Client: The target is 5-carboxymethyl-2-hydroxymuconate Delta-isomerase from Nitrosopumilaceae.

Target sequence: MPHIVLDQKINLFDFAILFKPLFQKSPLIKIHEMYTDVQGKNALFSTVVIDNSHHDYFIQVMTGKDRTTIRLLPATDPEKTDAVKQSLANLCLEIQKCYPDMNIIKSNLWDFLKTPIANE

Starting minibinder: NLSADELHRAVENHPSFRRAAEDLAVFFHVESSHLVIFIALARRSEAERARARLERVARELERKYGGLRVEVIDDIIN

Backbone model:
Amino acid sequence: MPHIVLDQKINLFDFAILFKPLFQKSPLIKIHEMYTDVQGKNALFSTVVIDNSHHDYFIQVMTGKDRTTIRLLPATDPEKTDAVKQSLANLCLEIQKCYPDMNIIKSNLWDFLKTPIANE
Amino acid sequence: NLSADELHRAVENHPSFRRAAEDLAVFFHVESSHLVIFIALARRSEAERARARLERVARELERKYGGLRVEVIDDIIN
Repeated sequence: MPHIVLDQKINLFDFAILFKPLFQKSPLIKIHEMYTDVQGKNALFSTVVIDNSHHDYFIQVMTGKDRTTIRLLPATDPEKTDAVKQSLANLCLEIQKCYPDMNIIKSNLWDFLKTPIANE
Repeated sequence: NLSADELHRAVENHPSFRRAAEDLAVFFHVESSHLVIFIALARRSEAERARARLERVARELERKYGGLRVEVIDDIIN
């Protein structure tokens, strides 16, 4: 399963205030709505990818005492295309922009984390 | 009227909302004057009880914040 682990917790309520929709054009990747649980431990990000197919799913961000995990929500488990994997990396990079002292300690998406997000 | 950010903070700290969602997989999103509450429960009887509590809170929030619309859904994650 595609995943990224960051070395600190984040305040998901604060991140929800900061979050703005993320958009990449080619392939189309849109991460547009953030939903936060009442405990502030999980967030769901509604995501659309259009590469060779249309994929509609949630990215899950789980935050704990000393780490944060980004993964595909199992209930909406999409096909793991390169663009779907890139969507996780794009969200991770946005989190790191907001919290630049967070570092990735574990991932199977390193190839996707080297690519800058295309704007516009 | 509150901004979307101010409303998000009001909802995340609202005692009746937190109490109604305790021990539940409940998620929320705020945009403009629209609050969406997602109930992610596996058991129907638990979801029905949770929905009833959250619908009451939704109406309290709508009364407290003029112009706010609150929607409770349970079919996206279940």

Consultant: Every structure and outcome here is computed rather than measured.

Client: The first step is D5I/H8W. In the binder's first helix, D5 touches target I17, and H8 touches target F13, A16 and I17. Does the variant hold on as well as before?

Consultant: No, it is predicted to hold on less well. No reliable pose emerges, so contacts cannot show which replacement is responsible.

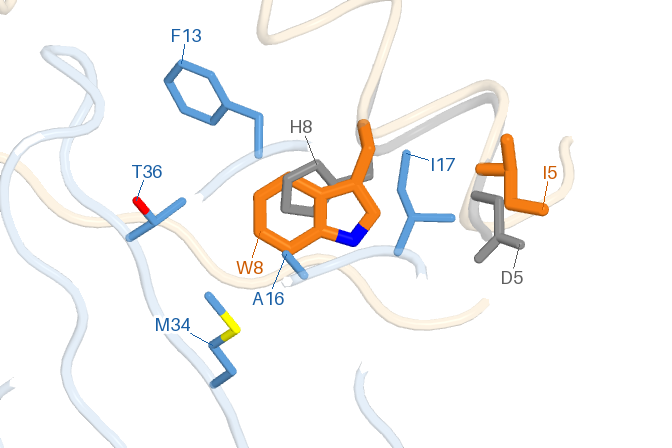
D5I/H8W near target F13, A16 and I17, with old side chains gray, new ones orange and target residues blue. The close-ups each come from a single predicted structure, whose polar contacts are dashed; the text follows the consensus of the predictions, so the two can differ.

Client: Back on the starting design, binder E12, in the same helix, rests against target F13. Is E12R a weaker or stronger partner?

Consultant: Stronger, the prediction suggests, and it becomes the running best. Arginine still meets target F13, and its positive charge may suit the aromatic ring better. Binder H8 gains a hydrogen bond to target T36 and binder F38 reaches target F58, though losses include binder R9's salt bridge to target D14.

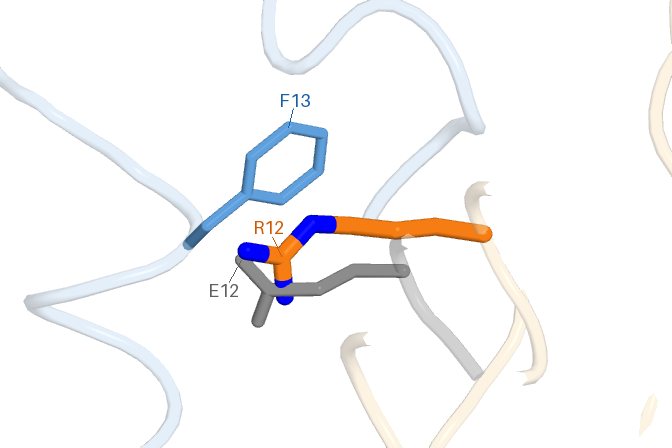
E12R beside target F13.

Client: Binder D5 touches target I17, and R12 touches target F13. Rate D5I/R12G: helps, hurts, or neutral?

Consultant: Hurts, by prediction. Isoleucine keeps the contact with target I17, but glycine only grazes target F13 and V38. Losing the arginine side chain may matter, though the replacements are not separated.

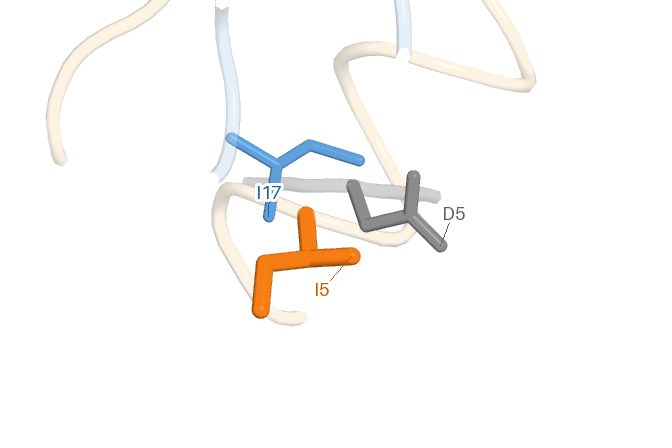
D5I beside target I17.

Client: Binder A21, in the second helix, sits against target V38. Is binding gained or reduced with A21R?

Consultant: Predicted binding is greatly reduced, with no dependable pose. Arginine is probably too bulky for that space.

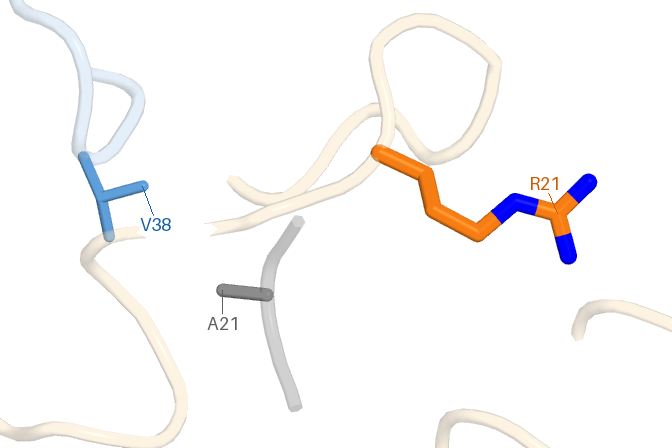
A21R overlaid on the earlier design's pose, beside target V38.

Client: Binder F27, on the first strand, contacts target Y35, T36, D37, N42, A43 and L44, while R12 meets target F13. What would you expect R12T/F27I to do to binding?

Consultant: Probably weaken it sharply. The binder's placement becomes uncertain. Isoleucine may not cover the ring's broad patch, but the arginine is gone too.

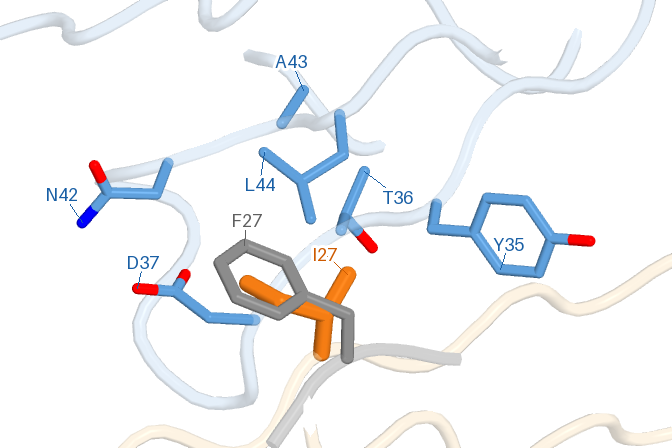
F27I among target Y35, T36, D37, N42 and L44.

Client: On that strand, binder H29 touches target Y35 and hydrogen-bonds to the backbone of target M34. Does R12W/H29Y, which also changes target F13's neighbor, hold on as well?

Consultant: No, far less well in the prediction, and without a trustworthy pose. Either larger ring could crowd its site.

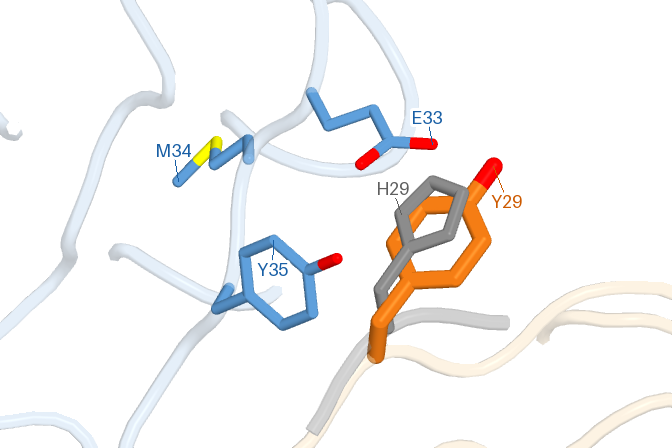
H29Y near target E33, M34 and Y35.

Client: Binder F28 shares a backbone hydrogen bond with target T36 and lies against target T36, D37 and V38. R12 still meets target F13. Is R12F/F28L a weaker or stronger partner?

Consultant: Much weaker, it appears from the prediction. The complex is too uncertain for contacts to explain why.

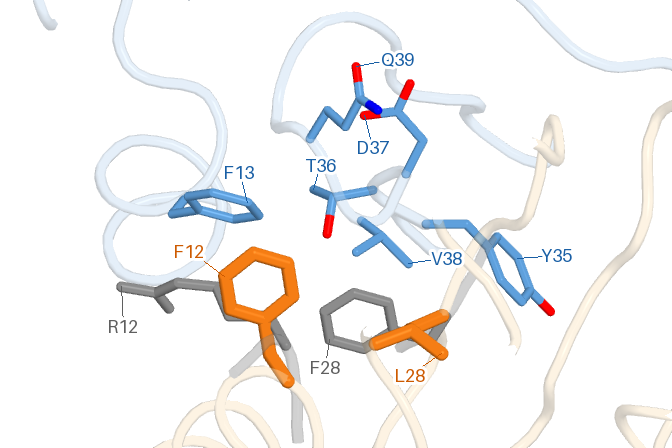
R12F/F28L near target F13, T36, D37 and V38.

Client: Binder I77, in a loop, just brushes target A75 and T76, while R12 leans on target F13. How do you rate R12M/I77H?

Consultant: It hurts predicted binding badly, leaving no clear pose. Methionine is long but lacks arginine's charge, which may matter, although I77H could contribute.

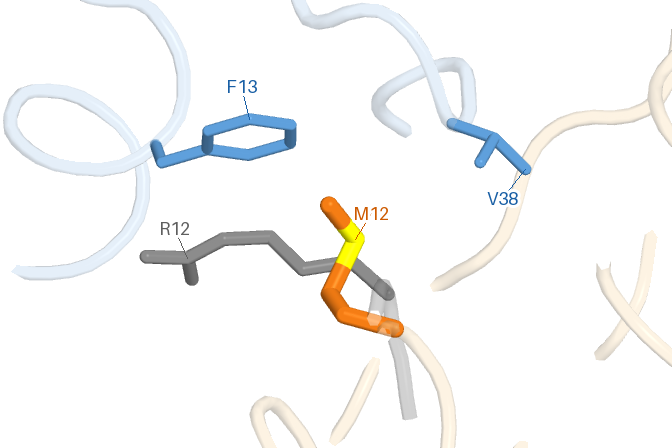
R12M near target F13 and V38.

Client: Is binding gained or reduced with F28R alone, replacing the ring against target T36, D37 and V38?

Consultant: Heavily reduced, as modelled, with no reliable placement. Despite the acidic target D37 nearby, a flexible, charged chain seems a poor substitute for the ring.

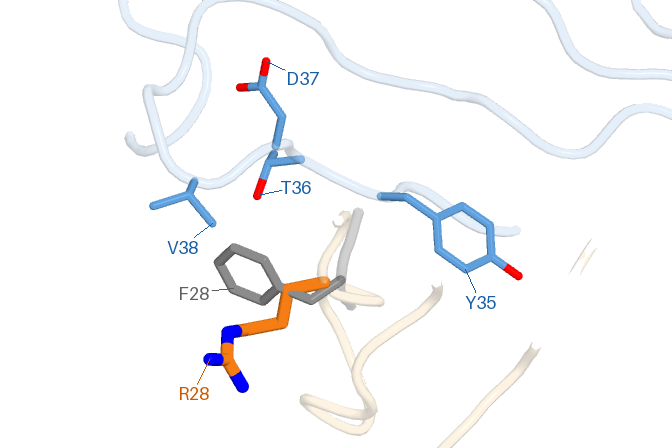
F28R beside target T36, D37 and V38.

Client: What would you expect from D5Y/R12W, where the old residues touch target I17 and F13, respectively?

Consultant: Probably much weaker binding. No convincing pose forms, which suggests that hydrophobic target residues do not automatically welcome large aromatic partners.

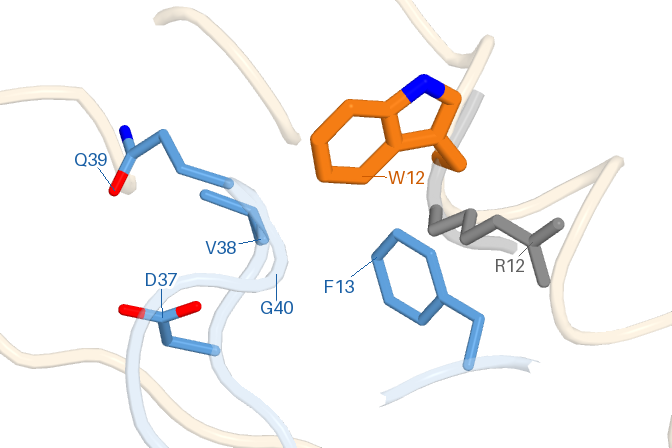
R12W near target F13, V38 and Q39.

Client: Does F28S, with a small side chain replacing the ring along target T36 to V38, hold on as well?

Consultant: No, its predicted hold is far poorer and its position unresolved. Serine could make the same backbone hydrogen bond, so the ring's packing is probably what is missed, as with F28R.

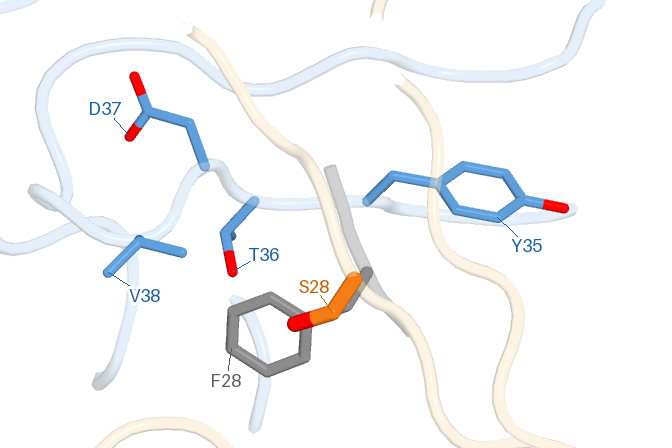
F28S beside target T36, D37 and V38.

Client: A21G removes the binder's methyl group from beside target V38. Weaker or stronger partner?

Consultant: Much weaker, the prediction indicates. Glycine's backbone hydrogen-bonds to target Q39, but binder F28 shifts from target V38 toward target F13, and binder D5 leaves target I17. Glycine may also loosen the helix. Given A21R, alanine seems to balance size and helix stability.

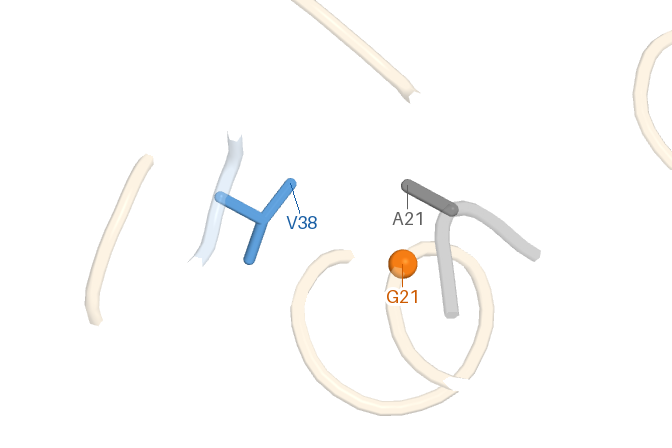
A21G beside target V38.

Client: Binder H29 bonds to target M34's backbone and touches target Y35. Binder I76, on the third strand, touches target A75. Does H29N/I76L help or hurt?

Consultant: It is predicted to hurt severely. Both replacements look mild, and without a credible pose the cause stays open.

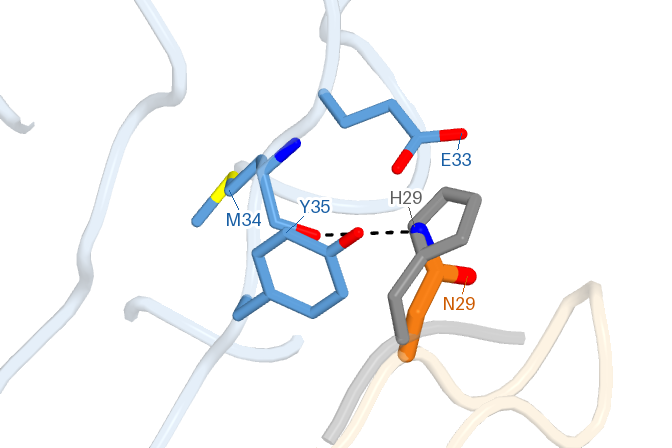
H29N near target E33, M34 and Y35.

Client: Binder F38, on the second strand, contacts target Y35, L44 and F58, while F28 covers target T36 to V38. Is binding gained or reduced with F28I/F38Q?

Consultant: Computed binding falls steeply, and no firm arrangement emerges. Removing both rings probably strips away nonpolar packing, though their shares are unknown.

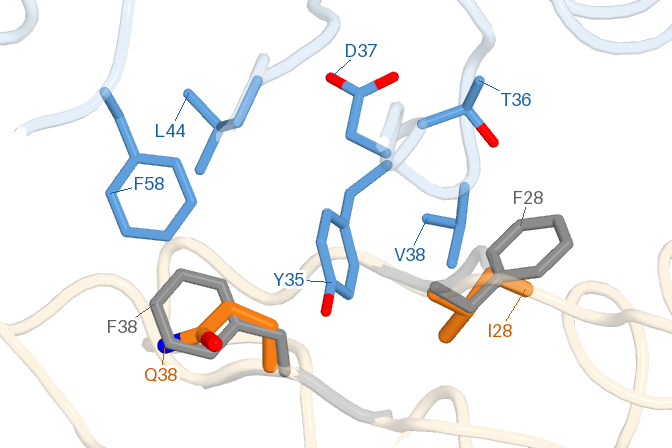
F28I/F38Q among target Y35, T36, V38, L44 and F58.

Client: What should R12A alone do, shortening the side chain against target F13?

Consultant: Probably weaken binding greatly, with the pose left uncertain. This isolates position 12, so losing arginine could account for much of the damage in the paired steps that replace it. The contacts do not explain why D5I/R12G suffers less.

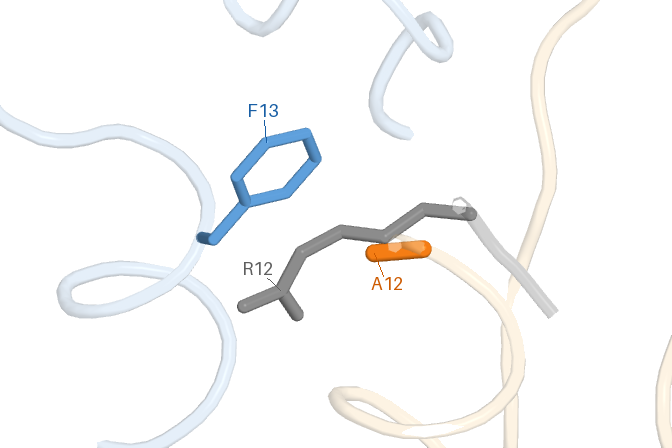
R12A beside target F13.

Client: The running best still carries only E12R. Binder D5 touches target I17, and F17, in the second helix, touches target V38. Does D5E/F17L hold on as well?

Consultant: Yes, and far better by prediction, making it the running best. Both contacts persist, although binder E5 approaches the like-charged target D14. Binder H8 regains target A16, and binder V26 regains a backbone hydrogen bond with target V38, while binder H8 and R18 lose their hydrogen bonds. The helices may settle more snugly, but neither replacement can be credited alone.

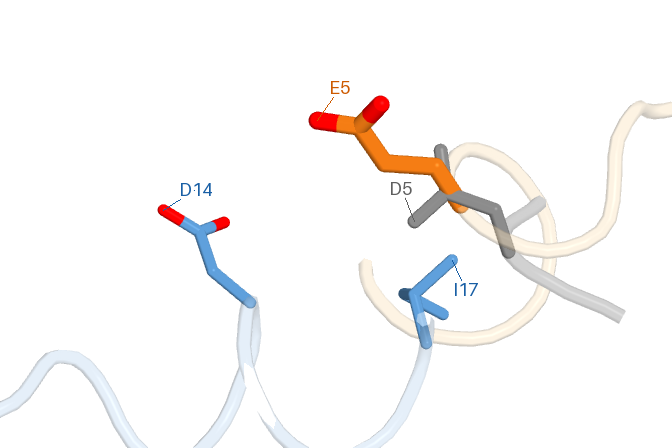
D5E near target D14 and I17.

Client: Binder H8 now lies against target F13, A16 and I17, and F38 against target Y35, L44 and F58. Is H8F/F38L a weaker or stronger partner?

Consultant: Far weaker, as modelled. Binder F8 keeps the same neighbors, but L38 misses target L44. Binder L17 and V26 both leave target V38, while binder I76 picks up target F58 and T76. Either replacement might be tilting the binder.

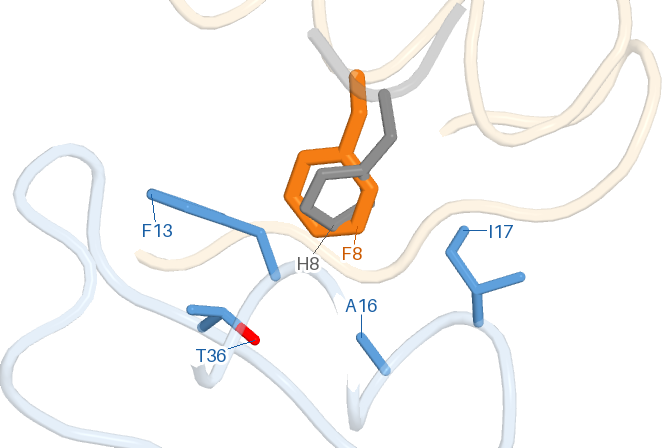
H8F near target F13, A16, I17 and T36.

Client: Binder I39, on the second strand, has no consistent contact with the target. Rate I39R.

Consultant: Helps, according to the prediction, and it is kept. Arginine reaches target Y35 and F58, plausibly because a long, positive side chain suits those rings. Binder I37 meets target Y35, binder L41 meets target L44, and binder R18 bonds to target V38's backbone again, though binder V26 and V36 lose contacts.

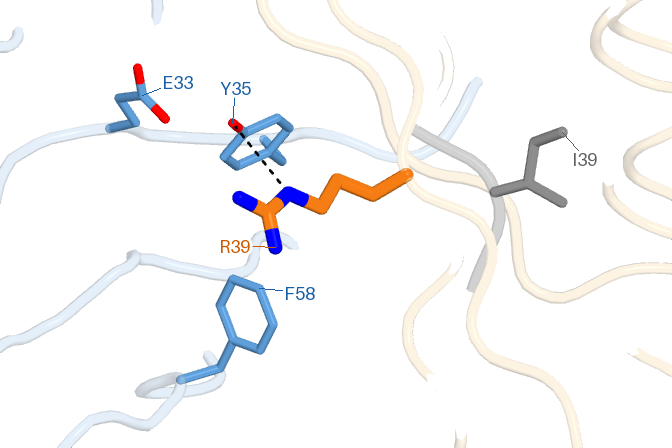
I39R near target E33, Y35 and F58.

Client: Which design is best overall?

Consultant: D5E/E12R/F17L/I39R, which has a confidently modelled interface and is predicted to bind far better than the start: NLSAEELHRAVRNHPSLRRAAEDLAVFFHVESSHLVIFRALARRSEAERARARLERVARELERKYGGLRVEVIDDIIN

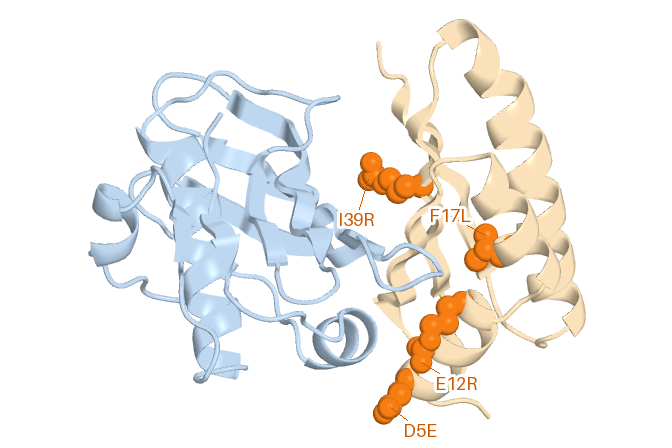
The final complex, with the target pale blue, the binder pale orange and side chains that differ from the start as orange spheres.

Client: What does this target want from a binder?

Consultant: The predictions favor a binder strand along target E33 to V38, with aromatic F27 and F28 for packing and H29 bonding to target M34's backbone. Of these, only F28 is tested alone.

They also favor arginine beside the target's rings, at binder position 12 for target F13 and position 39 for target Y35 and F58. In the binder's helices, they favor a small alanine at 21 and, as a pair, E5 against target I17 and L17 against target V38. Binder H8 and F38 seem worth keeping, though that evidence comes from paired replacements.

They count against serine or arginine at binder position 28, arginine or glycine at 21, and cutting R12 back to alanine.